Interviewer: What surface does this nanobody cover on its target, the fatty acid-binding protein 1-like from Hyposmocoma kahamanoa?

The target sequence is: MAYFGKEFKLDRQENYDGFVNFVYDGVADEQYRQALIADKPTMKLIKSGDGYAWCCTKADKSTHEERFVPGVEYDEVIGGKNAKHTTTVDGNVFTKVTKFPEGNITIKKEFKDNELVITYTCTKWEGTAVRYFKA

The starting nanobody is: QVQLQESGGGLVQPGGSLRLSCAASGSVSSIVIMGWYRQVPGKERELVATITSAGRTIFADSARGRFTISRGNAKNTVYLQMNNLKPEDTAVYYCWSLRHLFEGLQTWGQGTQVTVSS

Co-folded model of the target and the binder:
């Protein structure tokens, strides 16, 4: 399936509020969390150099781009904490693991025909969140 | 995107005070943490203080008790009040913001020099 450069718009989500509330507990106020839960982004994957870039357009038309090289870990200091990001690629499945000292966040992105399915899990959270995007 | 503009740096004598300000523009409603780092030439940037949108603060040990951090009413401005300044506080101070905890959407200001005369 040729999904590079194709735009995928959020169609529906399951338990994403649970994921956001757990991960952002004590960090983000209610206004921020509700805005994140209510956002309806558009996602696009492009090839970029020897890697890839996720292009996200939020409902307010703001954009951001996340570049990665498959299997290459990179470091980032976030709010005084070290984070380590790695994305692995297996066929149509793109899995990002972000490691913090206190645990991991896993985001699995899978392309299925005209659908992009994103699954969210993290350490010590008993739930699973899913967001469904359609082309 | 987010842009950060610092102000308030300068030259001050030991024991003096300075108030740094940082104004964010652009996609400011998505900022979850703001704060300050500092850098002495030849060393890595180090945390000074952060404040989350929920109001939680974190201070480096060197700043605890002498510095305070606050956000403006619209949550797009952050202030660092620095009291009882010491020569060791001499550094370039960078405003910093984060839009997402796990997607690495950090933004840095251009920096403002703070010099405490010895």
């Amino acid at each position: 399936m040729a999904y590079f450069g194709k735009e995928f718009k959020l169609d529906r989500q399951e338990n994403y509020d649970g994921f956001v509330n757990f991960v952002y507990d004590g960090v983000a106020d209610e206004q921020y969390r509700q805005a994140l839960i209510a956002d309806k982004p558009t996602m696009k994957l492009i090839k970029s150099g020897d890697g890839y870039a996720w292009c996200c357009t939020k409902a307010d038309k703001s954009t951001h781009e996340e570049r990665f090289v498959p299997g290459v870990e990179y470091d980032e200091v976030i709010g005084g904490k070290n984070a380590k990001h790695t994305t692995t690629v297996d066929g149509n499945v793109f899995t990002k693991v972000t490691k913090f000292p206190e645990g991991n966040i896993t985001i699995k992105k899978e392309f299925k025909d005209n659908e992009l399915v994103i699954t969210y899990t993290c350490t010590k959270w008993e739930g699973t969140a899913v967001r469904y995007f359609k082309a | 995107q987010v842009q950060l503009q610092e102000s308030g740096g300068g030259l001050v004598q030991p024991g003096g005070s300075l108030r740094l300000s940082c104004a964010a523009s652009g996609s400011v409603s998505s900022i979850v943490i703001m704060g300050w780092y500092r850098q002495v030439p030849g060393k890595e940037r180090e945390l000074v203080a952060t404040i989350t949108s929920a109001g939680r603060t974190i201070f480096a040990d060197s700043a605890r008790g002498r510095f305070t951090i606050s956000r403006g009413n619209a949550k797009n401005t952050v202030y660092l009040q620095m009291n009882n300044l010491k020569p060791e506080d001499t550094a370039v101070y960078y405003c910093w913001s984060l839009r997402h905890l796990f997607e690495g959407l950090q933004t840095w200001g251009q920096g403002t020099q703070v010099t405490v005369s010895s």

Designer: It covers helices, loops and neighboring strands that mix hydrophobic and charged residues. Every structure here, and every gain, loss or tie, is computed rather than measured. Numbering is sequential along each chain, without an antibody scheme, and residues are the binder's unless assigned to the target. Each round is compared with the best design so far, the reference.

Interviewer: What does F102S + Q106Y do in CDR3?

Designer: The starting design has no reliable placement, so its contacts are unknown. The variant underperforms in silico and is dropped. Its placement is uncertain too, leaving no contacts to explain why.

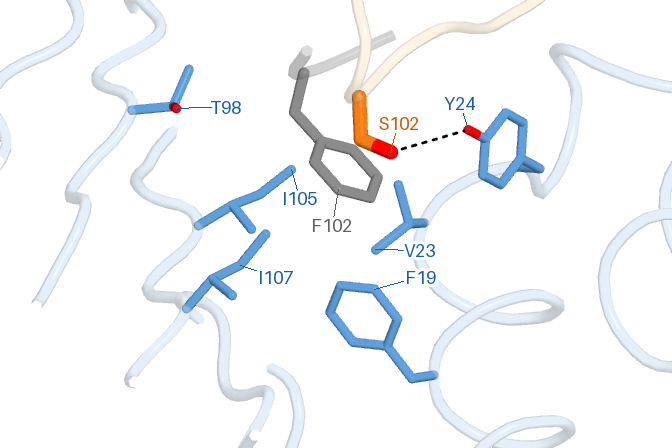
F102S, with the old side chain gray, the new one orange, and target residues including F19, Y24 and I105 blue. The close-ups each come from a single predicted structure, whose polar contacts are dashed; the text counts only contacts that most of the models share.

Interviewer: And S53T + R99M?

Designer: These sit in CDR2 and CDR3, again without known partners. Predicted affinity is higher, making this the reference. The nanobody now has a defined position: T53 hydrogen-bonds to the backbone of target D29, while M99 rests against target H64 and bonds through its own backbone to target Y32. Either change could be responsible.

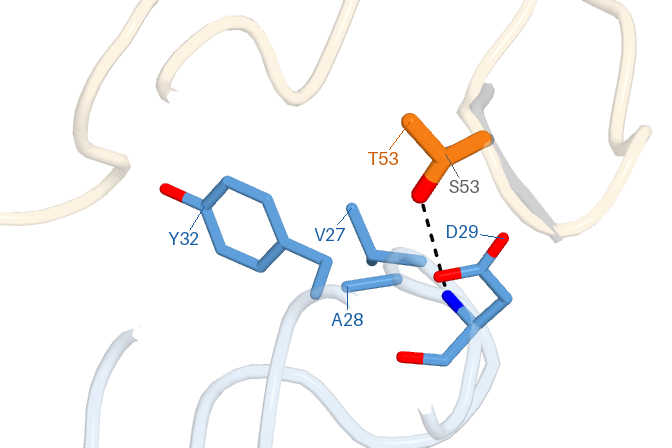
S53T beside target V27, A28, D29 and Y32.

Interviewer: What about R56I?

Designer: R56, in CDR2, lies against target G26 and hydrogen-bonds to its backbone. The change brings a predicted loss, so arginine stays. The placement becomes uncertain, perhaps because isoleucine's side chain cannot supply that bond.

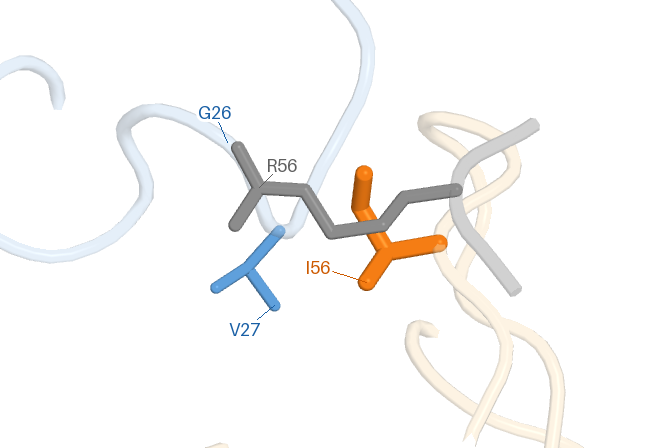
R56I near target G26 and V27.

Interviewer: How does H100F + F102Y fare?

Designer: In CDR3, H100 touches target L36, and F102 occupies a pocket of target F19, V23, Y24, I105, I107 and Y120. Predicted affinity is about the same, and the reference stands. F100 adds target H64. Y102 loses target V23 but hydrogen-bonds to target Y16 and, through its backbone, target K96. The pocket seems to accept either aromatic ring.

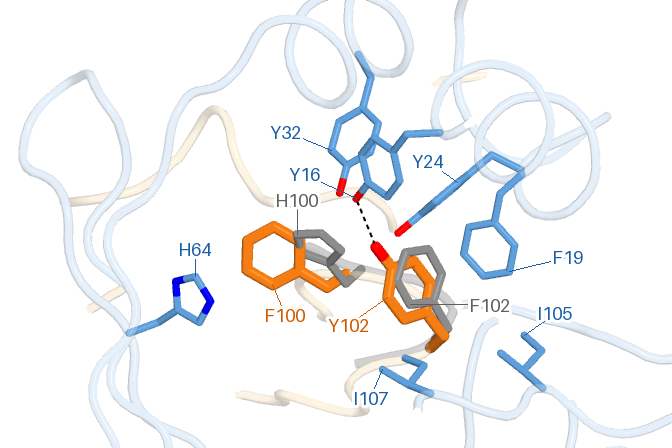
H100F + F102Y among target Y16, F19, Y24 and H64.

Interviewer: What happens with M99S?

Designer: M99 has its backbone bond to target Y32 and its contact with target H64. Serine is predicted to destabilize the complex greatly and is rejected. No dependable placement remains. Serine could make the same backbone bond, so the longer side chain probably matters.

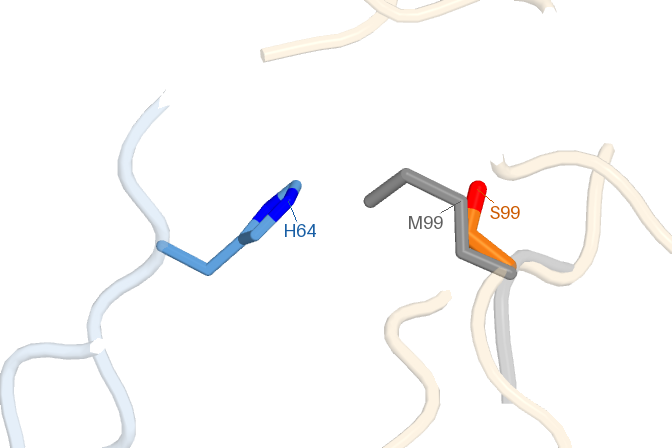
M99S laid onto the earlier design's pose, beside target H64.

Interviewer: And H100N + L105S?

Designer: These CDR3 residues contact target L36 and H64, respectively. The pair outperforms in silico and becomes the reference. N100 hydrogen-bonds to target Y24, while S105 only grazes target H64 and E76. I33 loses target V27, and E103 is no longer near the like-charged target E66. The new bond or reduced repulsion may help, but neither change is isolated.

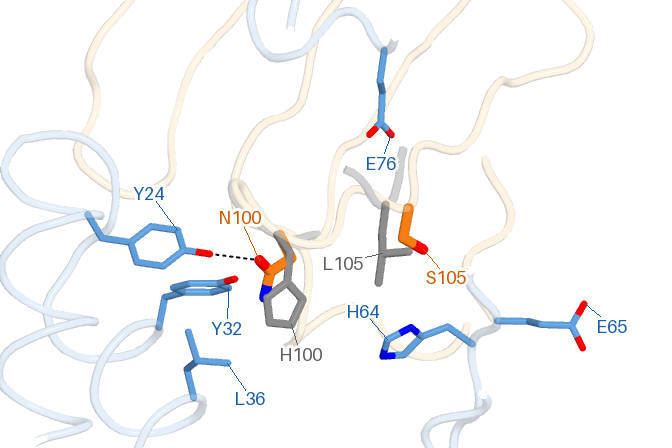
H100N + L105S with target Y24, L36, H64 and E76.

Interviewer: What does S105G do?

Designer: S105 has just those faint contacts with target H64 and E76. Glycine gives a predicted gain and is carried forward. It only brushes target H64, but the backbone of E103 now hydrogen-bonds to that histidine. Glycine's flexibility may let the loop settle more comfortably.

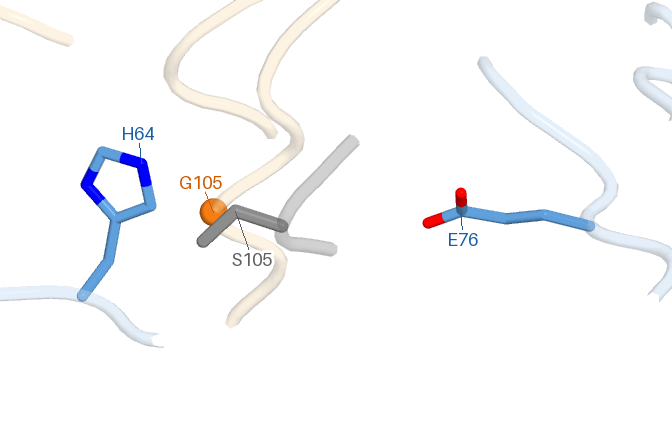
S105G near target H64 and E76.

Interviewer: How about M99E + L101V?

Designer: M99 bonds through its backbone to target Y32. L101, also in CDR3, does likewise with target Y24 and leans against it. The variant ties in silico and is not kept. Those contacts persist, E99 forms a salt bridge with target K58, V101 reaches target I78, and framework L47 meets target G80. The contacts don't explain why these additions bring no benefit.

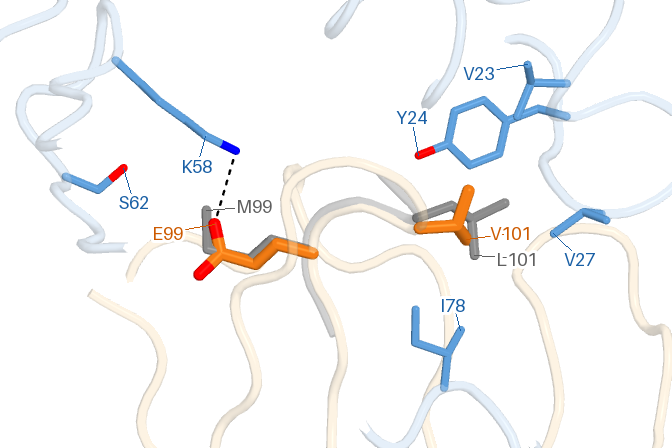
M99E + L101V with target Y24, K58 and I78.

Interviewer: What comes of T52Y + A54L?

Designer: Both CDR2 residues touch target V27 and hydrogen-bond to its backbone, and A54 also meets target A28. The predicted loss is large, so both stay. Y52 reaches target G79 but loses the hydrogen bond, L54 adds target G26 and D29, and T53 stops nestling against target D29. Extra bulk probably disturbs a close fit along this target loop.

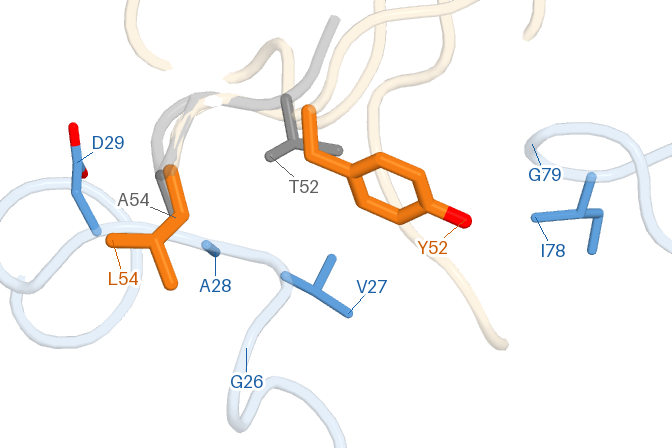
T52Y + A54L beside target G26, V27, A28, D29 and G79.

Interviewer: And I58N + E103H?

Designer: I58, in CDR2, skims target G79, while E103 has its backbone bond to target H64. Predicted affinity is much lower, and the pair is discarded. With no trustworthy placement, I cannot say which change does the damage.

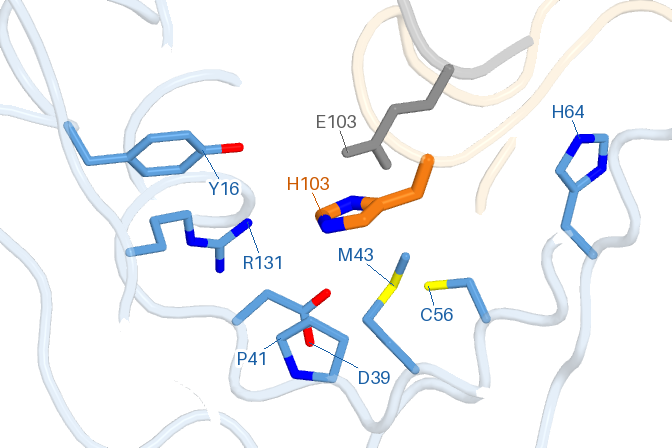
E103H among target Y16, D39, H64 and R131.

Interviewer: What about S30G + F102L?

Designer: S30, in CDR1, lightly contacts target Y32, K58 and D60. F102 sits against target F19, Y24, I105 and I107. This pair underperforms in silico, leaving the reference in place. G30 loses target D60, and L102 loses target Y24 while keeping a backbone bond to target K96. Leucine may fill the pocket less well than a ring, though glycine could contribute.

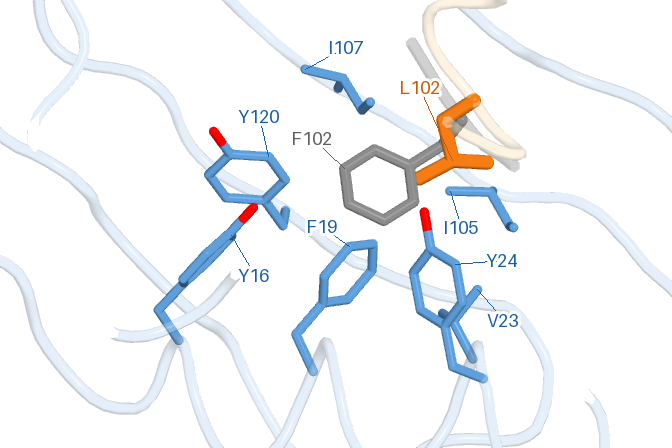
F102L among target F19, Y24, I105 and I107.

Interviewer: What does L101V do alone?

Designer: L101 lies against target Y24 and bonds to it through the backbone. Predicted affinity is essentially unchanged, so leucine stays. Valine preserves those interactions and adds target I78, suggesting some freedom in hydrophobic shape here.

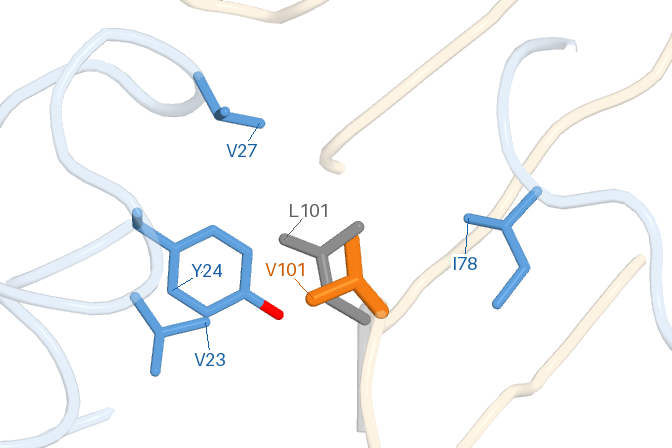
L101V with target V23, Y24, V27 and I78.

Interviewer: And M99E alone?

Designer: M99 offers its backbone bond to target Y32. There is no predicted gain or loss, and methionine remains. Glutamate keeps the bond and forms the salt bridge with target K58. The cost of stripping water from the charges may cancel their attraction.

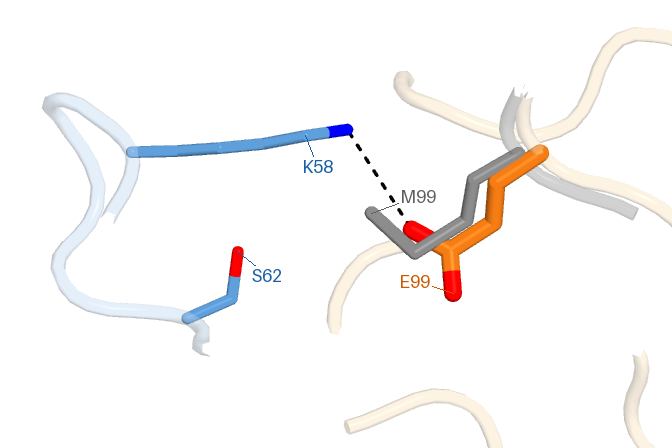
M99E beside target K58 and S62.

Interviewer: How does T53D + N100D fare?

Designer: T53 touches target D29 and bonds to its backbone, while N100 bonds to target Y24. The pair is predicted to destabilize the complex severely and is dropped. Those bonds survive, and new contacts include a salt bridge from D100 to target K58. However, D53 puts negative charge beside target D29, and V32 loses target A28. Repulsion is a plausible cause, though D100 may share the blame.

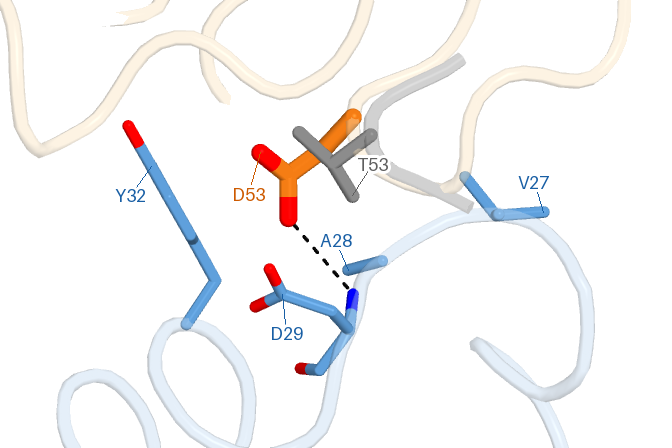
T53D near target V27, A28, D29 and Y32.

Interviewer: What happens with T53I?

Designer: T53 again starts against target D29, bonded to its backbone. Predicted affinity is far lower, so threonine stays. The nanobody can no longer be placed reliably. Isoleucine is branched like threonine but larger and without a hydroxyl, which suggests this spot needs a small hydrogen-bonding group.

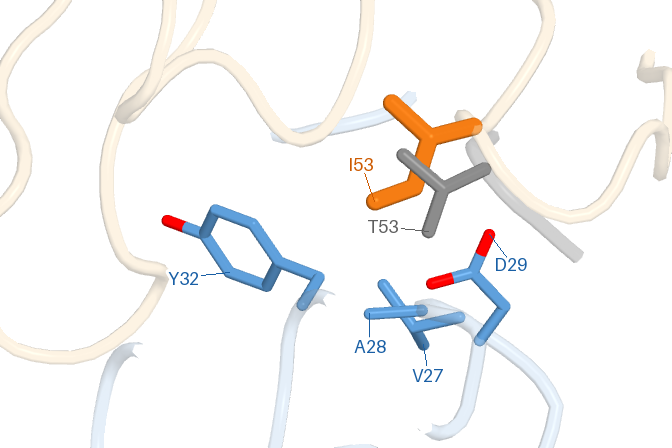
T53I with target V27, A28, D29 and Y32.

Interviewer: And S29I + L101I?

Designer: S29, in CDR1, scarcely reaches target Y32, and L101 engages target Y24. Together the changes are predicted to stabilize the complex, giving a new reference. I29 rests on target Q31, and I101 adds target V23 while holding target Y24. E103 loses its bond to target H64, and Q106 its close fit against target E76. Better nonpolar contact at either changed site may outweigh those losses.

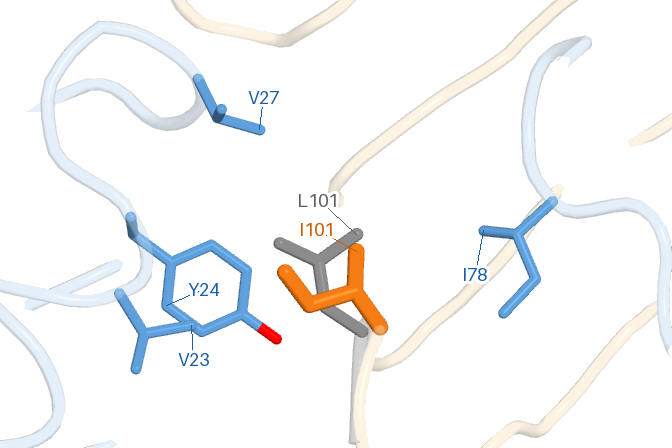
L101I among target V23, Y24, V27 and I78.

Interviewer: What about S30A + G105N?

Designer: S30 now lies against target K58, and G105 grazes target H64. The result is a predicted loss, and neither change is kept. A30 only brushes target Y32, while N105 presses against target H64. E103 regains its backbone bond there, but S27 loses a hydrogen bond to target S62, so a loosened CDR1 may be the cost.

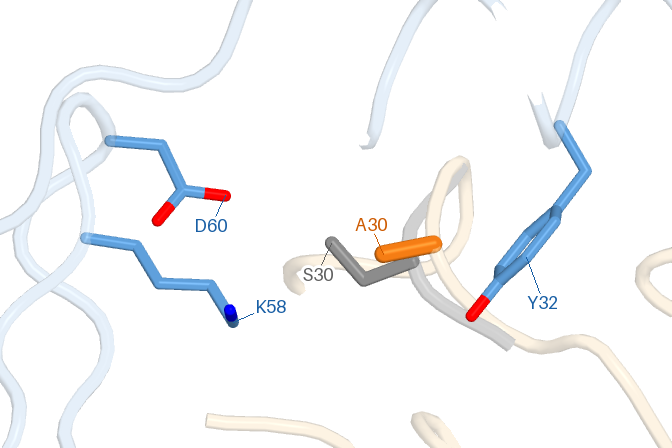
S30A near target Y32, K58 and D60.

Interviewer: What does S27A do?

Designer: S27, in CDR1, hydrogen-bonds to target D60 and S62. Alanine underperforms in silico by a wide margin and is rejected. It hardly reaches either partner, and a new bond from Y37 to the backbone of target V77 does not compensate. The serine hydroxyl appears to be an anchor.

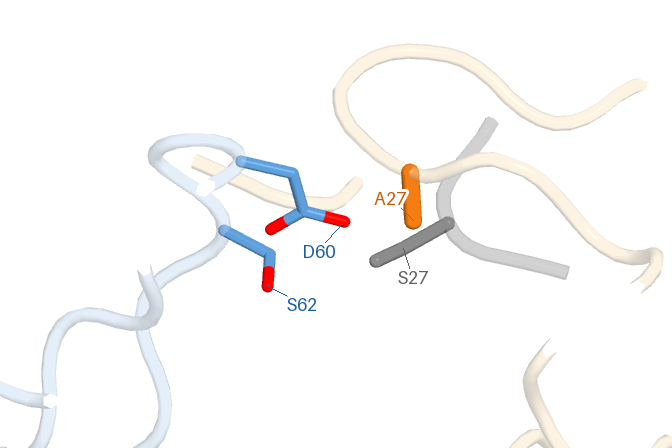
S27A beside target D60 and S62.

Interviewer: Which design comes out best overall?

Designer: The one carrying S29I + S53T + R99M + H100N + L101I + L105G. It far outperforms the start in silico, and its interface is modelled with confidence.

Its sequence is: QVQLQESGGGLVQPGGSLRLSCAASGSVISIVIMGWYRQVPGKERELVATITTAGRTIFADSARGRFTISRGNAKNTVYLQMNNLKPEDTAVYYCWSLMNIFEGGQTWGQGTQVTVSS

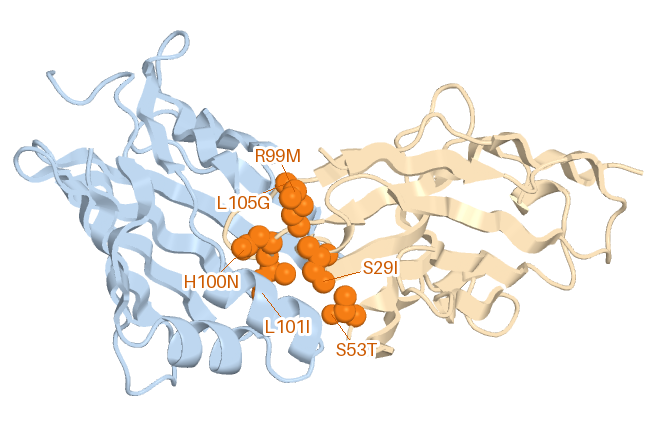
The whole final complex, with the target pale blue, the binder pale orange, and side chains that differ from the start as orange spheres.

Interviewer: So what does this target want from a binder?

Designer: The predictions favor polar anchors around a hydrophobic CDR3 tip. Single changes give the clearest evidence: a hydroxyl at 27 for target D60 and S62, threonine at 53 for the backbone of target D29, and arginine at 56 for the backbone of target G26. Position 99, beside target Y32 and K58, suits a longer side chain such as methionine or glutamate, and 105 prefers glycine to serine.

Position 101 accepts branched hydrophobic residues against target Y24. Paired changes suggest, less firmly, an aromatic ring at 102 for the pocket around target F19, I105 and I107, a neutral hydrogen-bonding residue at 100, isoleucine at 29, and serine at 30.

The predictions argue against extra bulk at 52 and 54 together, an acidic or purely hydrophobic residue at 53, shortening 99 to serine, and removing the anchors' hydrogen-bonding groups, even when other contacts appear in exchange.